Target, a SnoaL-like domain-containing protein from Streptomyces: MTEHPTPLHTLYGRWLEDLWNGDPSVAAEIVSPDFVGHWPDHEVHGPDGLAAAVRETHAMFDGVSFTLAVGPLVDGDMVAGRWIGSGKSRQGTARFIGNDILRARDGLFTEYWVATVVLP

Starting binder, a nanobody of 124 residues: QVQLVESGGGLVQAGGSLRLSCAASRRISGRDFVAWFRQAPGKEREFVAKIHILFGLTTYGDSVKGRFTISRDKGKNTVYLQMDSLKPEDTAVYYCAAGRPPPDSTAAEDFAYWGQGTQVTVSS

Computed backbone of the complex, before any changes:
């Protein structure tokens, strides 16, 4: 008998594959109405704010993808993951890395902390 | 509110080089583009170059491509314009600007914050 991943492992899978690698409009299925995302120099609020942030990132490249490198790690209501991003541009392929930390409540993410570094 | 201050302008002979700096009063957001525009007397402002602060993606105006290089420092408070192979037609006031234009836009009206400008004069 194969056990399913925990609900938060599944939710993080949707966060990466359905949202960041997919369609920004699914944000409301993944994050709560009171969601707050913490980028290093600004905050993003609610599903609409998150969708806009994802669209902004997608718009910077001629194709972008995020691949999970470490995790997700789940402890209680917290999820952590490390990803590698790759995007095409006129200057060639851009690469970047990031760490996600997320808090969940009632099957939705409510808070997000991200750190991102662009690789040479 | 971000304040931008340009420096590094001056007089230089044709074929020479100058490096302009755009210093921000505080850390520029990774979501921002910083751009250089220039305006010669009696002419419209002309897009020179822009760079996305987080991703480092650059765009150059056709008249400067291959001769000018835009870059940013690791602290993201300063953006540079290295100008090589300067020509008399590069003579202008150079302005630094910051904003969040659509990625393919080079329109001055898409930039919200502007410096006061620095004069570059290229003699023949």
């Amino acid at each position: 008998m194969t056990e399913h991943p925990t609900p938060l492992h599944t939710l993080y899978g949707r966060w990466l594959e359905d949202l960041w690698n997919g369609d920004p409009s699914v944000a409301a299925e993944i994050v709560s109405p009171d969601f707050v995302g913490h980028w290093p120099d600004h905050e993003v609020h609610g599903p609409d704010g998150l969708a806009a942030a994802v669209r902004e990132t997608h718009a910077m490249f001629d194709g972008v993808s995020f691949t999970l490198a470490v995790g997700p790690l789940v402890d209680g209501d917290m999820v952590a993951g490390r990803w590698i991003g790759s995007g095409k541009s006129r200057q060639g392929t851009a690469r970047f890395i990031g760490n996600d930390i997320l808090r969940a409540r009632d099957g939705l993410f409510t808070e997000y902390w991200v750190a991102t570094v662009v690789l040479p | 509110q971000v304040q931008l201050v340009e420096s590094g302008g001056g007089l230089v002979q044709a074929g020479g080089s100058l490096r302009l700096s755009c210093a921000a009063s505080r850390r520029i957001s990774g979501r921002d583009f910083v751009a250089w525009f220039r305006q010669a007397p009696g002419k419209e402002r002309e897009f020179v170059a822009k760079i996305h602060i987080l991703f480092g993606l650059t765009t150059y105006g056709d008249s400067v491509k291959g001769r000018f290089t835009i870059s940013r420092d690791k602290g993201k408070n300063t953006v540079y314009l290295q100008m090589d192979s300067l020509k008399p037609e590069d003579t202008a006031v150079y302005y630094c600007a910051a904003g969040r234009p659509p990625p393919d836009s080079t329109a001055a009206e898409d930039f919200a914050y502007w410096g006061q400008g620095t004069q570059v004069t290229v003699s023949s």

The target site comprises helical residues Glu56, Ala59 and Met60, strand residues His42, Asp62, Ala94, Phe96, Thr116 and Val118, and loop residues Asp41, Phe61, Ser89 and Gln91. Numbering is sequential along each chain and follows no antibody scheme. All structures and changes in binding here are computed, and none has been checked by measurement.

The starting design is the first running best, and each variant is built on the running best and compared with it.

## Variant 1

How would S29T, F33Y and G56P together change the binder's engagement with the target?

Result: They are predicted to weaken it. In the starting binder, Ser29 in CDR1 hydrogen-bonds to target Asp41, Phe33 rests against target Met60, and Gly56 in CDR2 grazes target Gln91. The variant cannot be placed reliably, so its contacts are unknown. A new methyl, a new hydroxyl or a stiffer backbone could each be responsible, and none is kept.

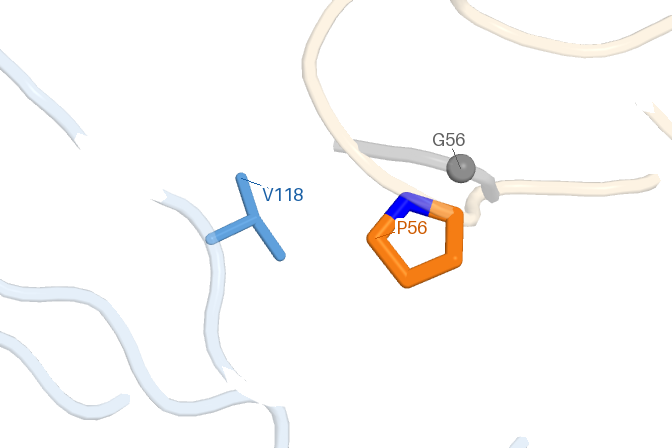
G56P near target Val118, overlaid on the earlier pose, with the old side chain gray, the new one orange and target residues blue. In every panel, a dashed line is a polar contact in that particular model; only those that persist from model to model count as bonds in the text.

## Variant 2

If T58N and P103Q were made, would binding suffer?

Result: Yes, it is predicted to suffer. Binder Thr58 in CDR2 hydrogen-bonds to target Gln91 through both backbone and side chain, while Pro103 in CDR3 lies against target Ala59 and Met60. No dependable binding mode emerges with the two amides. Asparagine may misplace the hydrogen-bonding group, or glutamine may fit its patch poorly, but the pairing leaves this open.

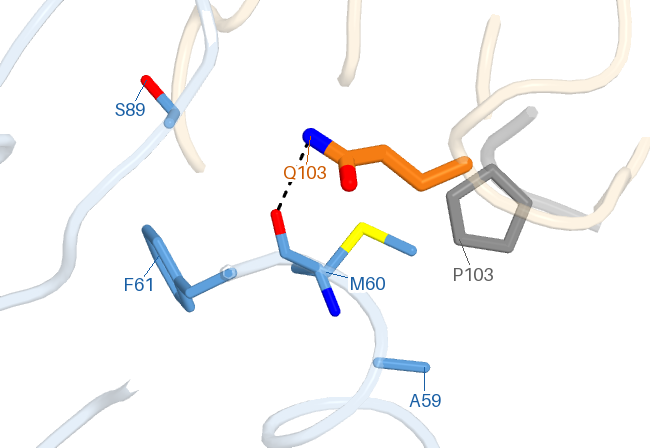
P103Q with target Ala59, Met60, Phe61 and Ser89.

## Variant 3

What happens to binding in the variant with F55L and P103Y?

Result: It is predicted to go down. Binder Phe55 in CDR2 nestles among target Met60, Phe61 and Phe96, a hydrophobic cluster well suited to an aromatic ring. Leucine may fill that space less well, and tyrosine adds bulk where Pro103 meets target Ala59 and Met60. With the variant's position uncertain, neither explanation can be checked.

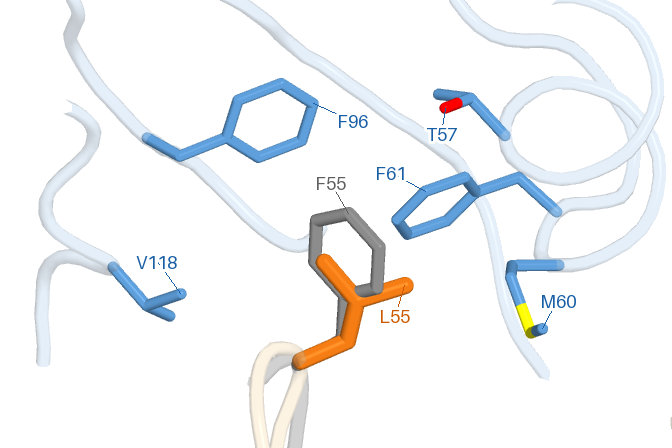
F55L, overlaid on the earlier pose, with target Met60, Phe61, Phe96 and Val118.

## Variant 4

How would F55Y, D104R and T106L change engagement?

Result: They are expected to weaken it, and the model settles on no clear arrangement. Tyrosine keeps the ring of binder Phe55 but may push a hydroxyl into the target's nonpolar cluster. Binder Asp104 and Thr106 in CDR3 have no persistent target contact beforehand, though a charge reversal could still affect their loop. The cause is not isolated.

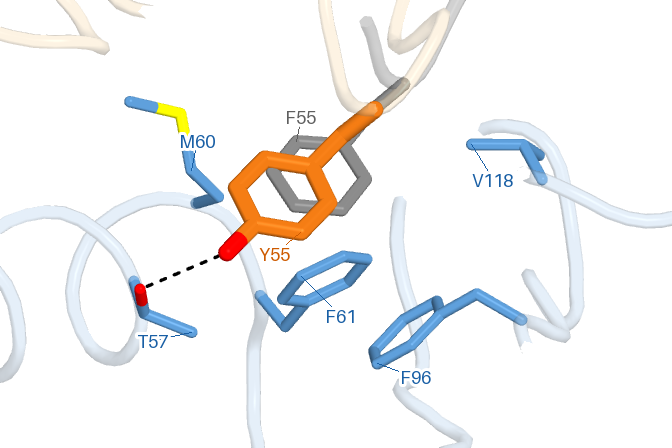
F55Y with target Met60, Phe61, Phe96 and Val118.

## Variant 5

If G56P were made alone, would binding suffer?

Result: Yes, binding is predicted to suffer. Binder Gly56 only brushes target Gln91, so that contact explains little, and the proline variant has no trustworthy placement. Proline restricts the backbone, which CDR2 may accommodate poorly in this particular sequence. The starting design remains the running best.

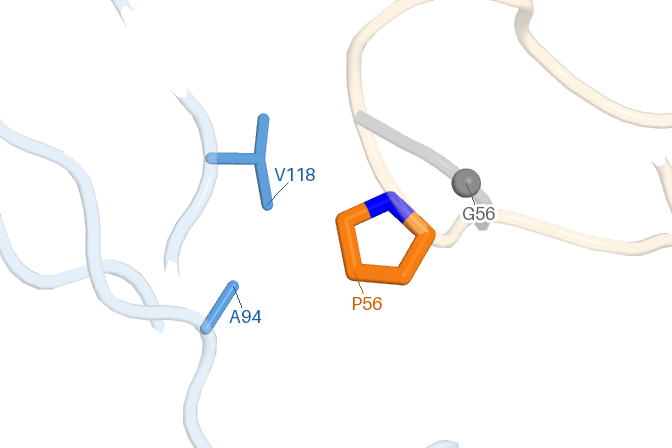
G56P with target Ala94 and Val118.

## Variant 6

What happens to binding in the variant with S29D and L54E?

Result: It is predicted to go up. Binder Ser29 had a hydrogen bond to target Asp41, and Leu54 in CDR2 lay against target Val118. Both new carboxylates sit near the negative Asp41, which would ordinarily be unfavorable, so their own contacts do not explain the gain.

Elsewhere, the salt bridge to target Glu56 passes from binder Arg31 to Arg100 in CDR3. That rearrangement may be the benefit. Both substitutions enter the running best.

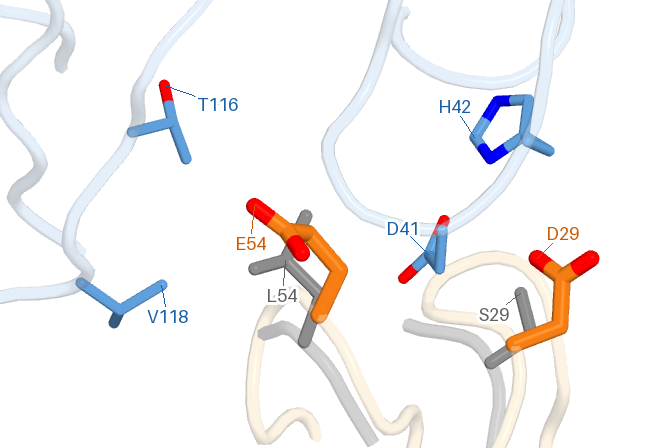
S29D and L54E with target Asp41, His42, Thr116 and Val118.

## Variant 7

How would G30S change engagement?

Result: It is predicted to strengthen it. Binder Gly30 in CDR1 reaches target Asp41 only through a backbone hydrogen bond. Serine keeps that bond and also donates from its hydroxyl, a good partner for a carboxylate, which plausibly explains the gain. Binder Glu54 no longer sits close to Asp41, though a salt bridge between binder Asp104 and target Arg90 is lost. G30S is carried forward.

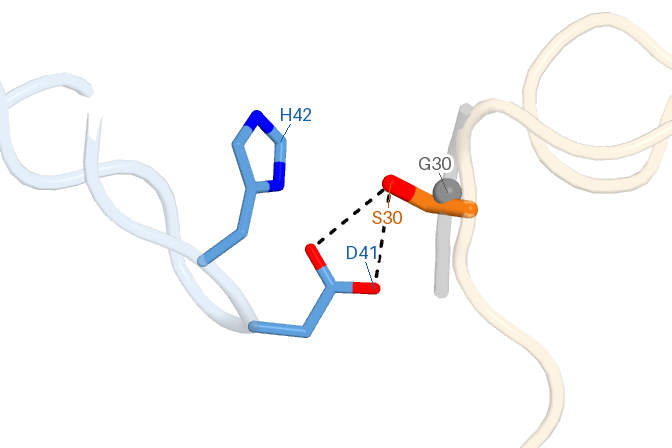
G30S with target Asp41 and His42.

## Variant 8

If R100Y were made, would binding suffer?

Result: Yes, it is predicted to suffer badly. Binder Arg100 supplies the salt bridge to target Glu56, and neutral tyrosine cannot replace that charge. The variant has no reliable docking position, suggesting that this pairing helps hold CDR3 against the helix. Arg100 stays.

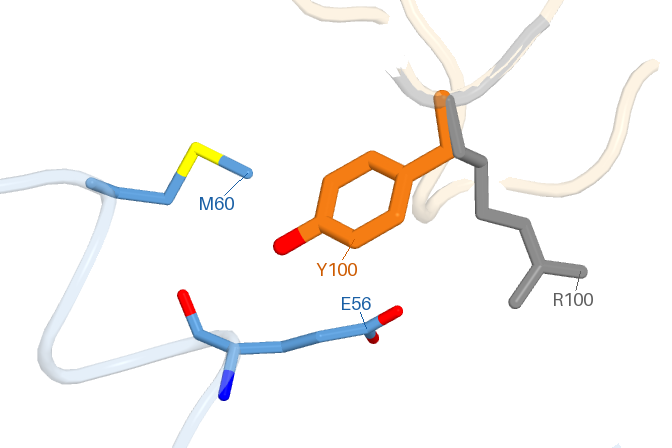
R100Y, overlaid on the earlier pose, with target Glu56 and Met60.

## Variant 9

What happens to binding in the T59N variant?

Result: It is predicted to stay about the same. Binder Thr59 in CDR2 hydrogen-bonds to target Arg90, whereas asparagine makes no lasting target contact. The bond therefore seems to contribute little, perhaps because water can readily replace it. The running best keeps threonine.

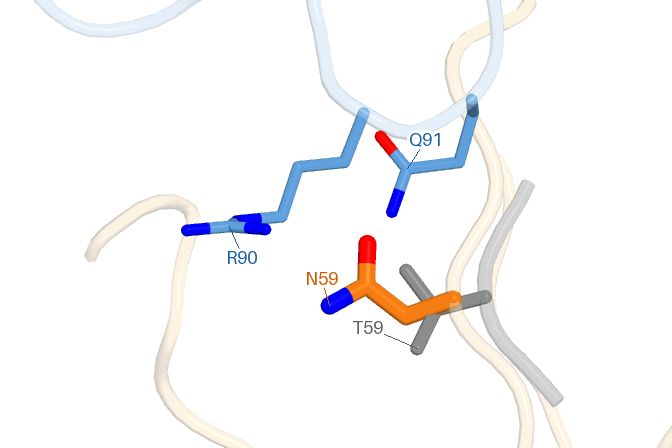
T59N with target Arg90 and Gln91.

## Variant 10

How would I28L and S30R change engagement?

Result: They are predicted to weaken it greatly. In CDR1, binder Ile28 has only a glancing contact with target Asp41, while Ser30 is hydrogen-bonded to it. Arginine offers the opposite charge to Asp41, yet no convincing complex forms in the model. Its length may be unsuitable where a small hydroxyl fits, although I28L could also contribute.

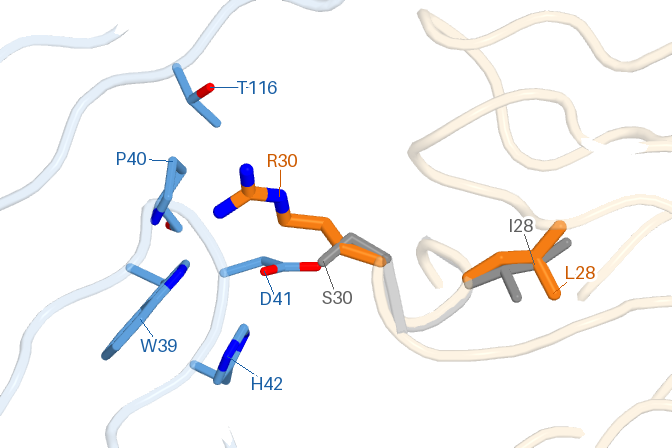
I28L and S30R, overlaid on the earlier pose, with target Trp39, Pro40, Asp41 and His42.

## Variant 11

If R31S were made, would binding suffer?

Result: Yes, a large loss is predicted. Binder Arg31 in CDR1 no longer forms a salt bridge with target Glu56, but it still lies against target His42. Serine is probably too short to preserve that contact, and the variant's placement becomes uncertain.

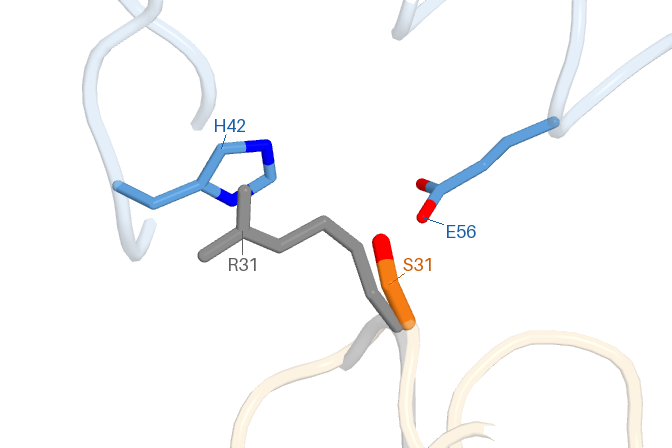
R31S, overlaid on the earlier pose, with target His42 and Glu56.

## Variant 12

What happens to binding in the R31K variant?

Result: It is predicted to fall sharply, again without a dependable binding mode. Lysine preserves the positive charge and much of the length of binder Arg31, so these alone appear insufficient. Taken with R31S, this suggests that arginine's flat guanidinium group matters, perhaps for fitting against the ring of target His42. Arg31 stays.

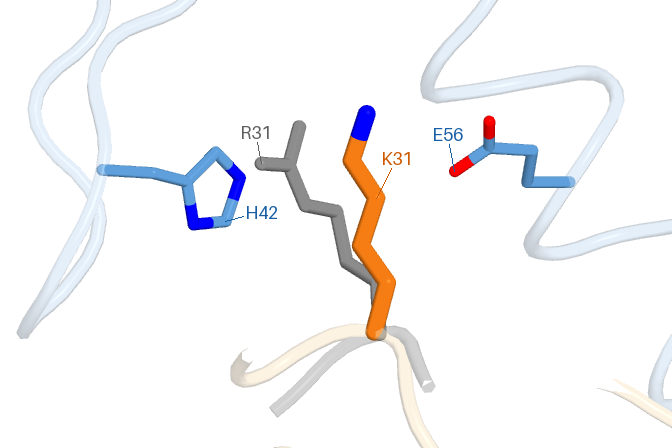
R31K with target His42 and Glu56.

## Variant 13

How would P103R change engagement?

Result: It is predicted to strengthen it. Binder Pro103 offers only nonpolar contact with target Ala59 and Met60. Arginine lies along Met60 and Phe61, hydrogen-bonds to the Met60 backbone and forms a salt bridge with target Asp62. It also comes near the positive target Arg90, but binder Asp104 regains its salt bridge to that residue.

The gain probably comes from combining a long nonpolar stem with a charged tip. The glutamine and tyrosine tried here lack that charge, though each came with another substitution. P103R joins the running best.

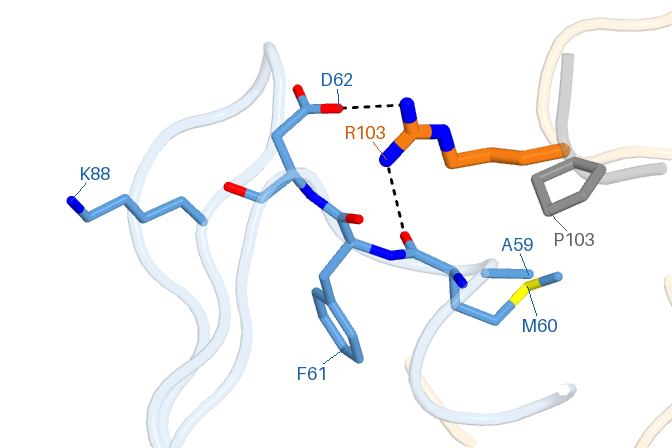
P103R with target Ala59, Met60, Phe61 and Asp62.

## Variant 14

If G56P, L57I and T106L were made, would binding suffer?

Result: No, it is predicted to improve. Where binder Gly56 skimmed target Gln91, proline now sits against target Ala94 and Val118. Binder Leu57 in CDR2 touched target Met60 and Phe61, while isoleucine retains only Phe61. Binder position 106 makes no regular target contact before or after, and Arg103 loses its contact with Phe61.

The added nonpolar contact is a plausible benefit, but no single substitution can be credited. G56P alone lowered predicted binding in the starting design, so its effect seems to depend on neighboring or earlier changes. All three are carried forward.

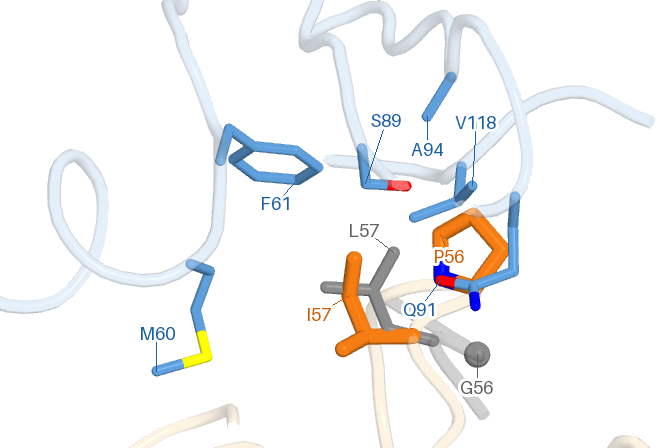
G56P and L57I with target Met60, Phe61, Ala94 and Val118.

## Variant 15

What happens to binding in the variant with I28M, F55L and P56V?

Result: It is predicted to drop steeply, leaving no well-defined complex. Binder Ile28 is marginal to target Asp41, but Phe55 occupies the target's Met60, Phe61 and Phe96 cluster, and Pro56 covers Ala94 and Val118. Losing both an aromatic ring and a backbone constraint may loosen CDR2. Every variant replacing Phe55 fares worse, although none changes it alone.

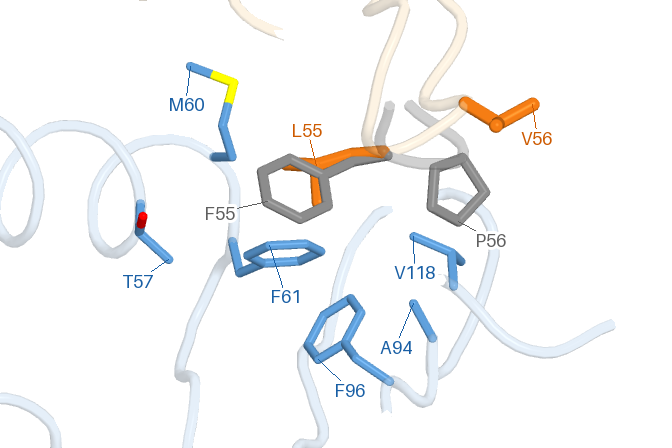
F55L and P56V, overlaid on the earlier pose, with target Met60, Phe61, Ala94, Phe96 and Val118.

## Variant 16

How would D32Y change engagement?

Result: It is predicted to strengthen it. Neither aspartate nor tyrosine at this CDR1 position has a sustained target contact, so the contacts do not explain the gain. Removing a negative charge near an acidic site, or supporting the loop's shape, might help indirectly. D32Y is kept.

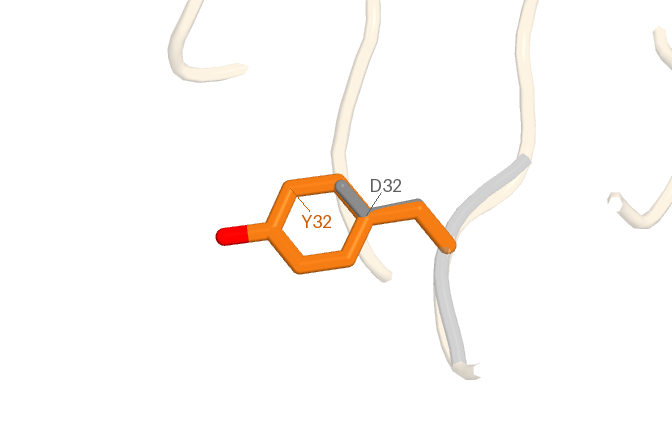
D32Y, with no target residue close enough to be drawn.

## The overall best design

Variant 16 is the overall best, carrying S29D, G30S, D32Y, L54E, G56P, L57I, P103R and T106L. Its predicted binding is far better than that of the starting design, and its interface is modelled with confidence.

Final binder: QVQLVESGGGLVQAGGSLRLSCAASRRIDSRYFVAWFRQAPGKEREFVAKIHIEFPITTYGDSVKGRFTISRDKGKNTVYLQMDSLKPEDTAVYYCAAGRPPRDSLAAEDFAYWGQGTQVTVSS

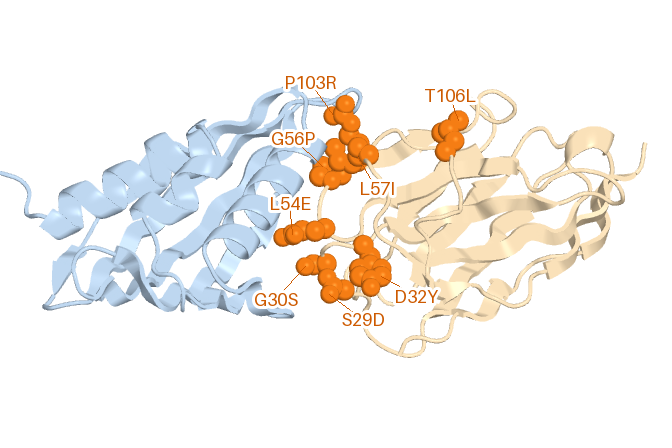
The final complex, with the target pale blue, the binder pale orange and side chains that differ from the start shown as orange spheres.

## What this target wants

The predictions favor nonpolar cover for the target's hydrophobic patch. In the final model, binder Phe55 meets target Met60, Phe61, Phe96 and Val118. Around it, binder Phe33 rests on Met60, Ile57 on Phe61, Pro56 on Ala94 and Glu54 on Val118.

At the polar edges, they favor a small hydroxyl at binder position 30 for target Asp41, and arginines at 31 for His42, at 100 for Glu56 and at 103 for Asp62 and the Met60 backbone. Binder Thr58 keeps its hydrogen bonding to target Gln91, while the bond from Thr59 appears dispensable.

The clearest changes to avoid are replacing binder Arg31, even with lysine, and removing the charge at 100. Replacing Phe55 or putting a long side chain at 30 also looks risky, though that evidence comes from combined substitutions. Proline at 56 is favored only in the later sequence context, and binder Asp29 beside target Asp41 is best read as a tolerated pairing of like charges.